Biochemist: An arginine on one of the target's helices forms a salt bridge with the starting nanobody. The target is a CinA C-terminal domain-containing protein from Pseudomonadota, possibly just one domain of it.

Target sequence: MQSVEQVVSFLEKYQLSLVTAESCTGGMMASLLAGVPGCGAVLDRGYVAYSPEAKQQCLGVDPGTIARYGLTSEEVAREMALGALDNSEANVALANTGLAEAEGEMDGLVCFACAMLMDGEPWVVSEHLRFDGERNQVREAAARHGLLQLPYYYERLRQAVAAKLPIEAAGG

Starting nanobody: QVQLQESGGGLVQPGGSLRLSCAASGDVDSIERVGWYRQSPGKQRELVATILSDGATAHVYSVKGRFTISRENAKNAWYLQMNSLKPEDTGVYYCHAVLSNMRESWGQGTQVTVSS

This is the structural model for those sequences.
């Protein structure tokens, strides 16, 4: 049984409409969902934005955030998710920005963010991981990880809203 | 339903090693992903390392080259090998599973303390 089919069922169950914002995964999060019959009920749209300029123009990422934290940062991923949410009909956004192949410590680093509208307000959570393997193995694993994390992100955001507590980002 | 039980925590000096174990019981064939989370004093739980059902692994930047997650299918067990431990690695470590039905399961946690 494919776990991607279960992600679609999860989104339907909670009446979530998803927008994706992807860098190194190249649209693979959206593509995995699109492979499931009936995904049109839960997938609103997807953005693929590699360049700093694309992130700024398509998703409203602040150039100051890129300058301060770098392209592969939770701070940029959070702005990608918030921008995707703001520029779509979706009520949940899932973003990543990463380096599927790089020299040294940045090799395989992917930052994720999930943003949701809850009670009319945007809430966001983020994390980062360094994936092992060759470039395309990293891209595939990152895409699946982001999708599989949706129940965890959803519950963290629901708990934060219920308790009225801020959710820490990796930079904060 | 999946139940997770962690073990292997303890007190260790900086530079030392520990191996955490997570044993799963119940509907273990439904596990799609296992992750290790840690909760440092005064902070929220954070993902440290993860392994997907196809064997793909990932970890947070702060544990680069020091932590290794692995799986032993015959025992329905997952491990976190922690080398070159630092005081900032101190916290409660939790095993976490995401199932094929998108439900989650958490272990009770095991304490890791790194101090001289």

Structural biologist: That is the target's Arg144, paired with binder Asp54; numbering is sequential, without an antibody scheme. All structures and binding effects here are computed from modelled interfaces, not measured. Each mutant is compared with the parent sequence, the best design so far.

Biochemist: Does p.Ser53Asn/p.Glu104Met outperform the starting sequence at binding?

Structural biologist: Yes, by a wide predicted margin, and it becomes the parent sequence. In CDR2, Ser53 has no steady contact, whereas Asn53 hydrogen-bonds to target Arg144. In CDR3, Glu104 rests only on target Tyr152, while Met104 also reaches Pro151 and Glu155, plausibly suiting that patch by being greasy and uncharged. Binder Glu32 gains a salt bridge to target Arg144, and binder Arg33 a hydrogen bond to target His145. Neither replacement can claim sole credit.

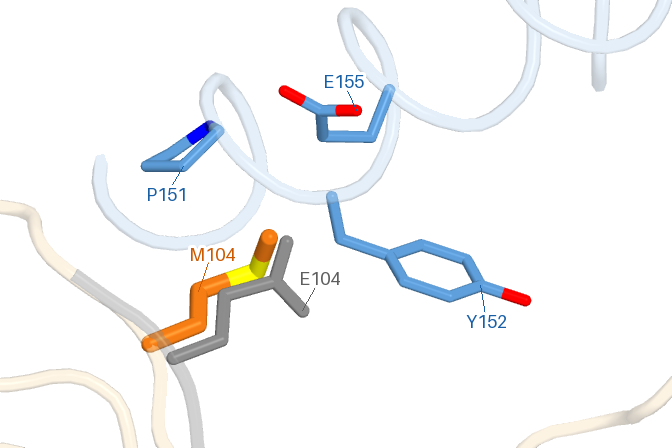
Binder p.Glu104Met beside target Pro151, Tyr152 and Glu155, with the old side chain gray, the new one orange and target residues blue. Throughout, dashed lines are the polar contacts of just the one model drawn; the discussion ignores those that don't recur across predictions.

Biochemist: Does p.Arg33His/p.Asp54Glu/p.Met102Trp give better affinity?

Structural biologist: No, predicted affinity is far poorer. In CDR1, His33 keeps packing but loses arginine's hydrogen bonds to target His145 and Gln149. Binder Glu54 and Glu32 make no salt bridge to target Arg144. In CDR3, Met102 nestles among target Gln6, Val7, Phe10, Leu148 and Pro151; tryptophan, perhaps too bulky, shifts toward Ser9, Lys13 and Tyr14.

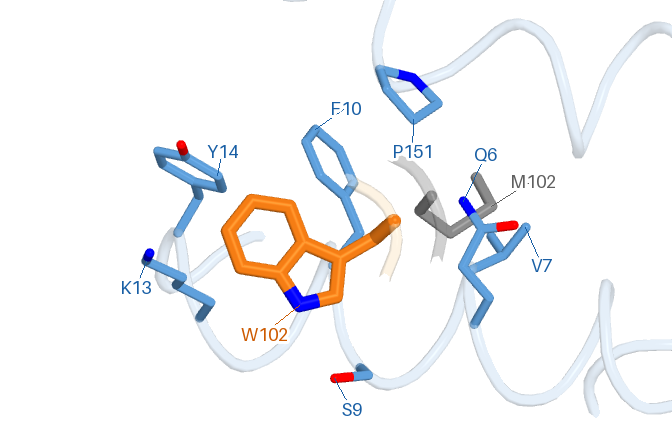
Binder p.Met102Trp with target Gln6, Val7, Phe10, Lys13, Tyr14 and Pro151.

Biochemist: Does p.Ser100Met disrupt association?

Structural biologist: Yes, predicted association is weaker. Either CDR3 side chain only grazes target Ser3 and Gln6, so the contacts do not explain the drop.

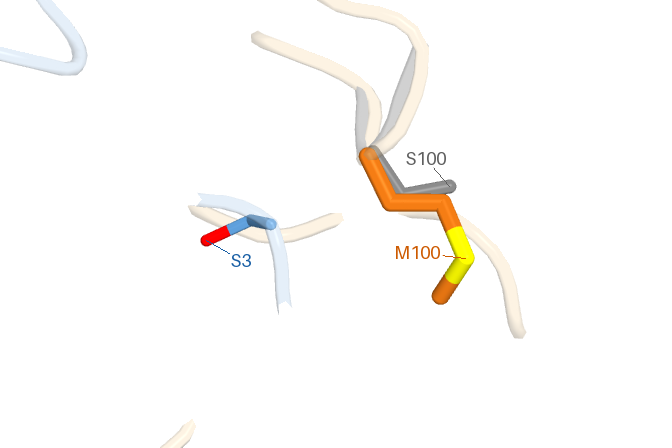
Binder p.Ser100Met near target Ser3.

Biochemist: Is p.Asn53Thr expected to enhance or reduce affinity?

Structural biologist: It is expected to reduce it sharply. The hydrogen bond to target Arg144 disappears, as does binder Glu32's salt bridge. The shorter threonine offers no steady contact in return, which may account for the loss.

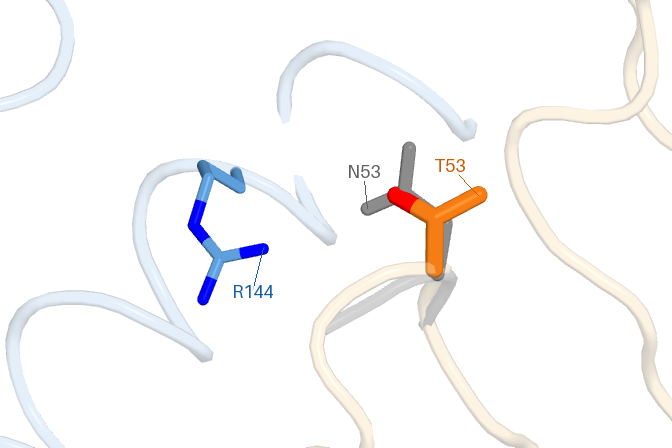
Binder p.Asn53Thr near target Arg144.

Biochemist: Would p.Thr50Arg/p.Asp54Asn/p.Asn101His be a stronger or weaker candidate?

Structural biologist: Much weaker, the prediction suggests, with no reliable placement on the target. Asn54 lacks the charge that pairs with target Arg144, and arginine may crowd the spot where CDR2's Thr50 skims target Leu129 and His145. Asn101, in CDR3, only brushes target Gln6. The blame cannot be divided.

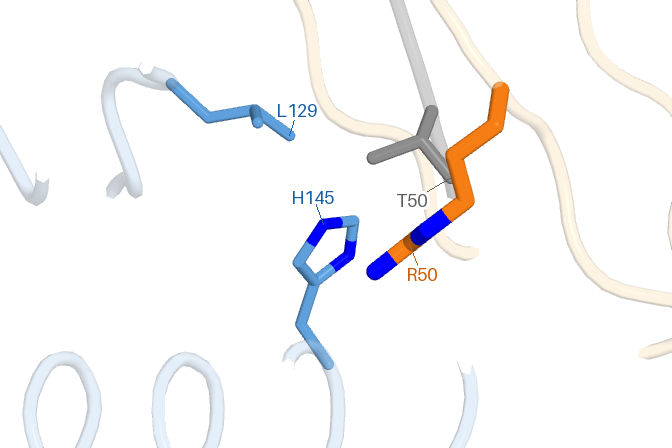
Binder p.Thr50Arg with target Leu129 and His145.

Biochemist: Weaker or stronger: the binder with p.Ser100Tyr/p.Met102Leu?

Structural biologist: Far weaker in the prediction, which finds no convincing complex. Branched leucine may fit poorly where flexible methionine lies against target Val7 and Phe10, or tyrosine may be too large for Ser100's place.

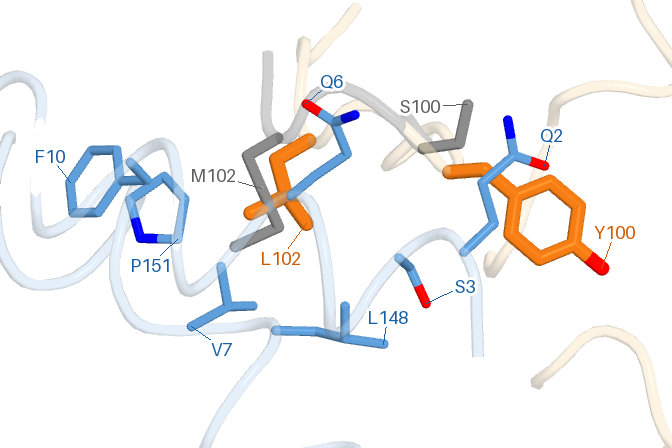
Binder p.Met102Leu and p.Ser100Tyr near target Ser3, Gln6, Val7, Phe10, Leu148 and Pro151.

Biochemist: Does p.Thr57Val/p.Ala58Val/p.Met104Phe outperform the parent sequence?

Structural biologist: No, it is predicted to underperform badly, and its orientation is uncertain. In CDR2, Val57 lacks threonine's hydroxyl for bonding to target Asp132, and Val58 adds bulk where alanine sits against target Leu129 and Phe131. Phe104 puts a rigid ring in place of a pliable chain. Any of these could matter.

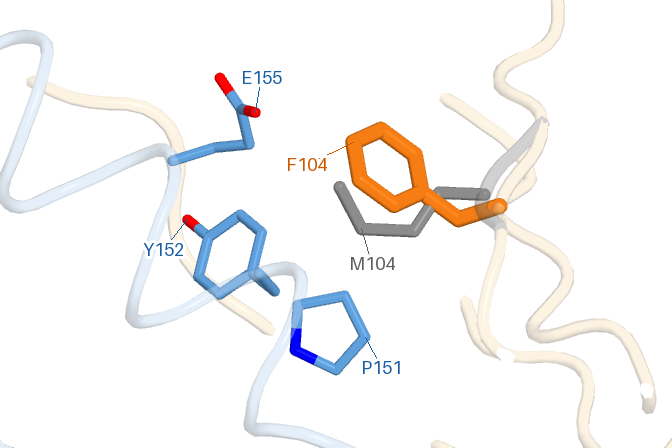
Binder p.Met104Phe, laid onto the parent's pose, with target Pro151, Tyr152 and Glu155.

Biochemist: Does p.Arg103Glu give better affinity?

Structural biologist: Yes, far better predicted affinity, so this is the new parent sequence. Arg103 in CDR3 holds a positive charge near the target's Lys13. Glu103 makes no steady contact, so the benefit probably comes from relieving repulsion. Binder Lys64 also comes to rest against target Glu105.

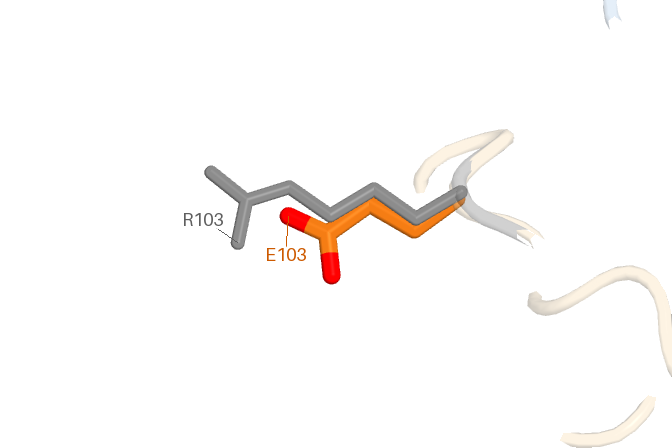
Binder p.Arg103Glu, with no target residue close enough to be drawn.

Biochemist: Does p.Thr50Val/p.Asn101Ile disrupt association?

Structural biologist: Yes, modelled association weakens. Both positions become hydrophobic, yet binder residue 50 still only skims target Leu129 and His145, and residue 101 target Gln6. The contacts reveal no cause.

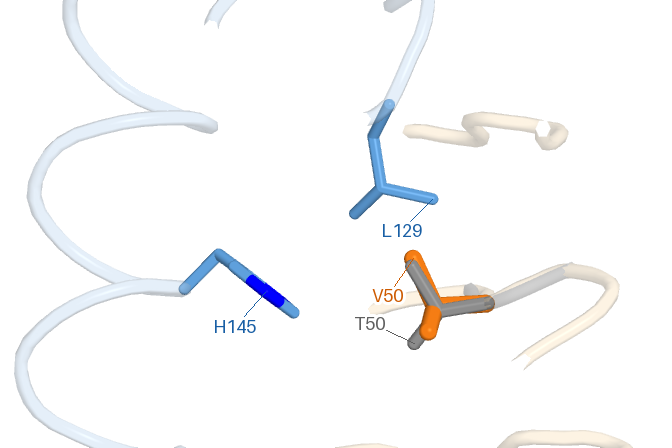
Binder p.Thr50Val with target Leu129 and His145.

Biochemist: Should p.Glu32Tyr/p.Thr50Ser/p.Met104Lys enhance or reduce affinity?

Structural biologist: A large reduction is expected, with no dependable binding geometry. Tyr32 cannot reproduce glutamate's salt bridge to target Arg144, and Lys104 brings charge to the target's Pro151 and Tyr152. Ser50 trims a marginal contact. Their separate effects are unknown.

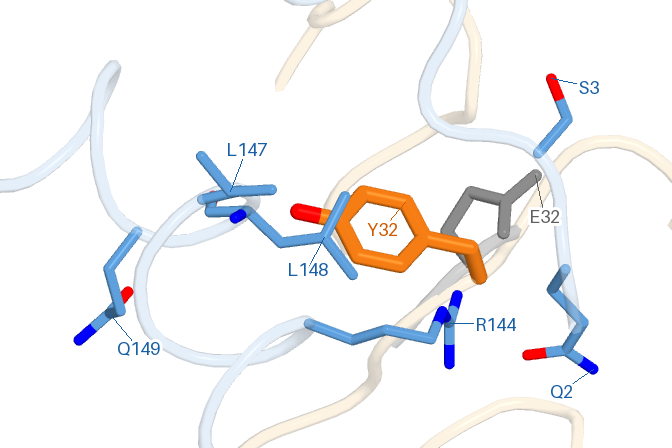
Binder p.Glu32Tyr, laid onto the parent's pose, near target Gln2, Ser3, Arg144 and Leu148.

Biochemist: Would p.Glu32Ile/p.Thr57Ser/p.Ser100Lys be a stronger or weaker candidate?

Structural biologist: Weaker, by prediction. Ile32 gives up the salt bridge to target Arg144 and most of the packing on Leu148. Ser57 loses threonine's backbone and side-chain hydrogen bonds to target Asp132, despite retaining a hydroxyl. Lys100, like serine, merely brushes target Gln6.

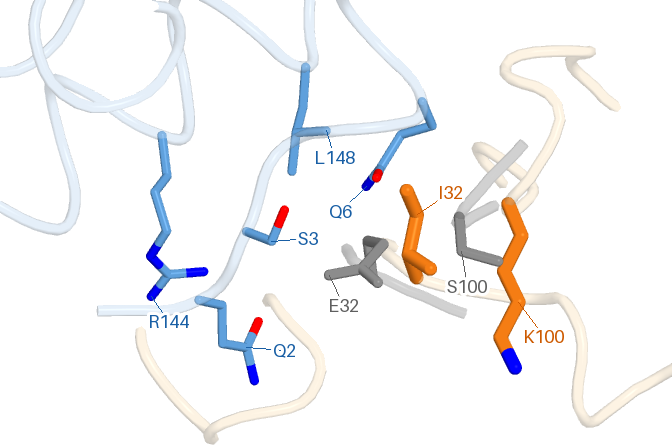
Binder p.Glu32Ile and p.Ser100Lys near target Gln2, Ser3, Gln6, Arg144 and Leu148.

Biochemist: Weaker or stronger with p.Asp54Tyr/p.Ala58Phe/p.Met104His?

Structural biologist: Predicted to be much weaker, without a trustworthy docked arrangement. Phe58 may not fit alanine's space against target Leu129 and Phe131, and His104 is more polar and rigid than methionine. Tyr54 removes a negative charge near target Arg144, although Asp54 makes only slight contact in this parent.

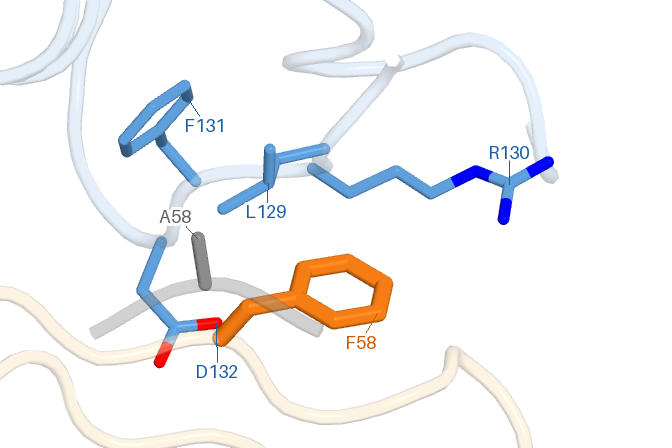
Binder p.Ala58Phe with target Leu129, Arg130, Phe131 and Asp132.

Biochemist: Does p.Glu32Pro/p.Ala58Asp/p.Asn101Val outperform the parent sequence?

Structural biologist: No, it falls far short in the prediction, and where it sits is unclear. Pro32 removes a charged partner of target Arg144 and may reshape CDR1. Asp58 would press a charge against the target's hydrophobic Leu129 and Phe131. Val101 replaces a residue that scarcely meets the target.

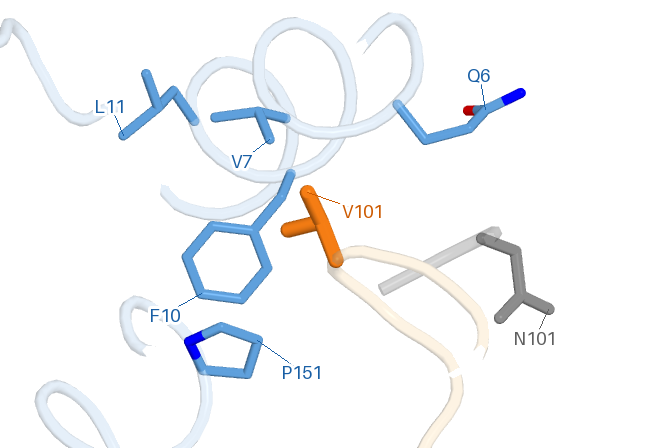
Binder p.Asn101Val, laid onto the parent's pose, near target Gln6, Val7, Phe10, Leu11 and Pro151.

Biochemist: Does p.Leu52Ile/p.Asp54Ile/p.Thr57Ser give better affinity?

Structural biologist: No, computed affinity is far poorer. In CDR2, Ile52 keeps leucine's packing on target Arg144 and adds His145, but Ile54 only grazes the target and Ser57 lets go of target Asp132. Binder Glu32 loses its hold on target Arg144 and Leu148, and binder Tyr61 its backbone hydrogen bond to target His128. The loosening seems to spread beyond the replaced residues.

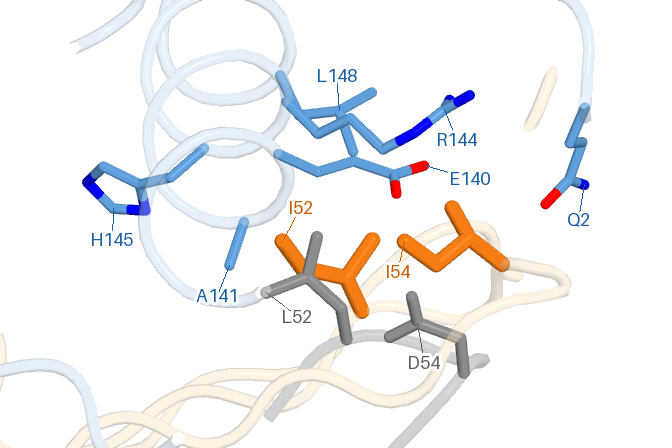
Binder p.Leu52Ile and p.Asp54Ile near target Glu140, Ala141, Arg144, His145 and Leu148.

Biochemist: Does p.Asn53Tyr disrupt association?

Structural biologist: No, predicted association is about the same, and the parent sequence stays. Asn53 touches target Arg144 only lightly in this parent. Tyr53 packs against target Gln2, as does binder Glu32, which loses its salt bridge. The new packing may offset that loss, something threonine does not provide.

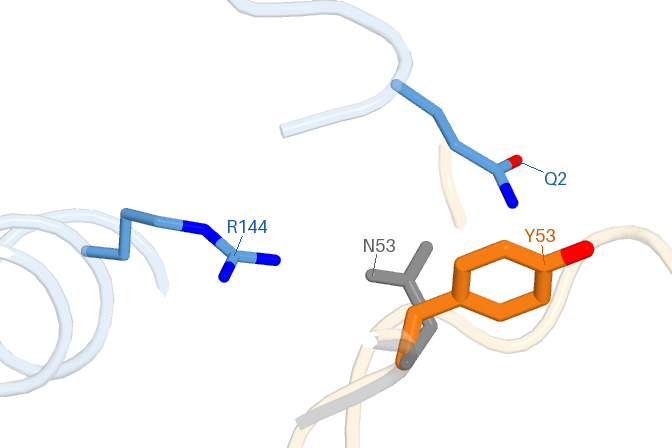
Binder p.Asn53Tyr with target Gln2 and Arg144.

Biochemist: Is p.Arg33Leu/p.Thr57Arg/p.Asn101Thr expected to enhance or reduce affinity?

Structural biologist: It is expected to enhance it, and it becomes the parent sequence. Arg57 keeps the backbone hydrogen bond to target Asp132 and adds packing and a salt bridge, suiting that acidic loop residue. Leu33 trades a hydrogen bond to target Gln149 for packing that extends to Leu148, while Thr101 still just brushes target Gln6. Binder Leu52 and His96 gain contact with target Ala141 and Tyr152 respectively, and binder Lys64 leaves target Glu105. The credit belongs to the combination.

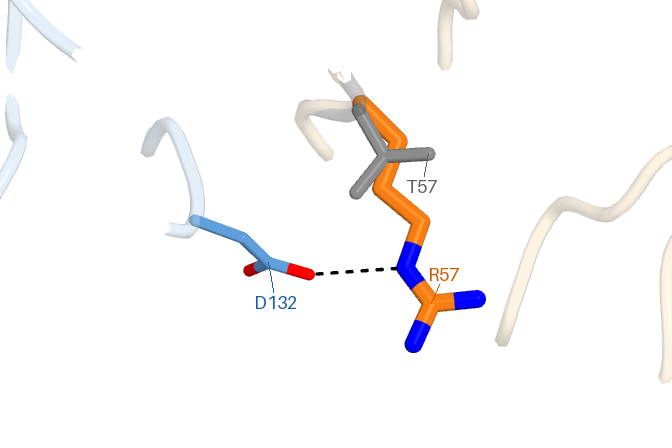
Binder p.Thr57Arg with target Asp132.

Biochemist: Would p.Asp29Lys/p.Arg57Tyr/p.Ala58Glu be a stronger or weaker candidate?

Structural biologist: Far weaker, the model suggests, with no credible bound position. Tyr57 cannot form a salt bridge with target Asp132, and Glu58 brings bulk and charge to target Leu129 and Phe131. Asp29, in CDR1, has no steady contact to lose, though its charge reversal could still matter.

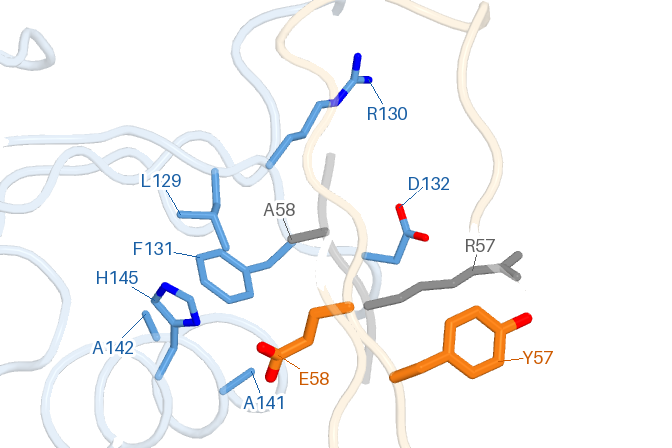
Binder p.Ala58Glu and p.Arg57Tyr near target Leu129, Phe131, Asp132 and His145.

Biochemist: Weaker or stronger with p.Asp29Glu/p.Ser100Gln?

Structural biologist: Neither, by prediction, so the parent sequence stays. Binder residue 29 remains without steady contact, and Gln100 only grazes target Ser3 and Gln6, much as serine grazes Gln6. Binder Tyr61 gains packing on target Arg130 without evident benefit.

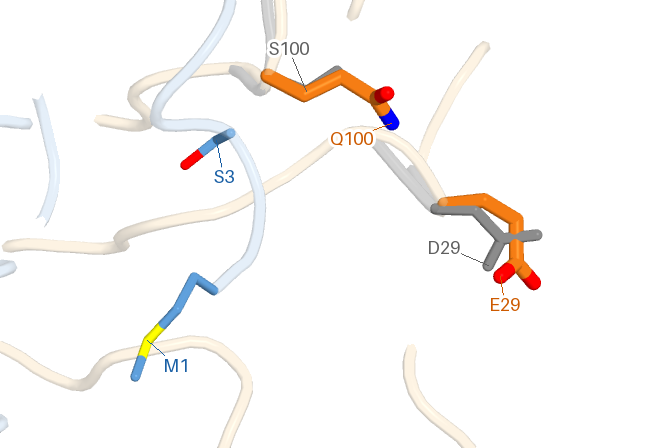
Binder p.Ser100Gln and p.Asp29Glu near target Met1 and Ser3.

Biochemist: Which design comes out best, and what does this target want?

Structural biologist: The best carries p.Arg33Leu/p.Ser53Asn/p.Thr57Arg/p.Asn101Thr/p.Arg103Glu/p.Glu104Met. It has a confidently modelled interface and is predicted to bind far better than the start.

Its sequence: QVQLQESGGGLVQPGGSLRLSCAASGDVDSIELVGWYRQSPGKQRELVATILNDGARAHVYSVKGRFTISRENAKNAWYLQMNSLKPEDTGVYYCHAVLSTMEMSWGQGTQVTVSS

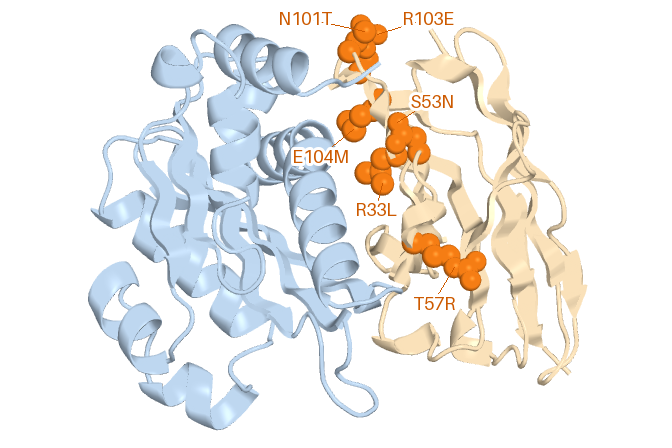
The whole final complex, target pale blue and binder pale orange, with side chains that differ from the start as orange spheres.

Structural biologist: The predictions favor acidic and polar partners around target Arg144, here binder Glu32, Asp54 and Asn53, though tyrosine is tolerated at 53. Along the target's strand and adjoining loop, they favor binder Arg57 against Asp132, small Ala58 against Leu129 and Phe131, and backbone hydrogen bonds from binder His59 and Tyr61 to target Arg130 and His128.

On the helices, they favor flexible hydrophobic chains: binder Met102 among target Val7, Phe10, Leu148 and Pro151, and binder Met104 on target Pro151 and Tyr152. Binder Leu33 covers target Leu148, while framework Tyr37 and Trp106 flank target Tyr152. Most of these preferences come from combined replacements, so they are inferences.

The predictions argue against positive charge at binder 103 near target Lys13, threonine at 53, bulk or charge at 58, and giving up the acids at 32 and 54 or either methionine. Enlarging the peripheral binder residue 100 brings no predicted gain.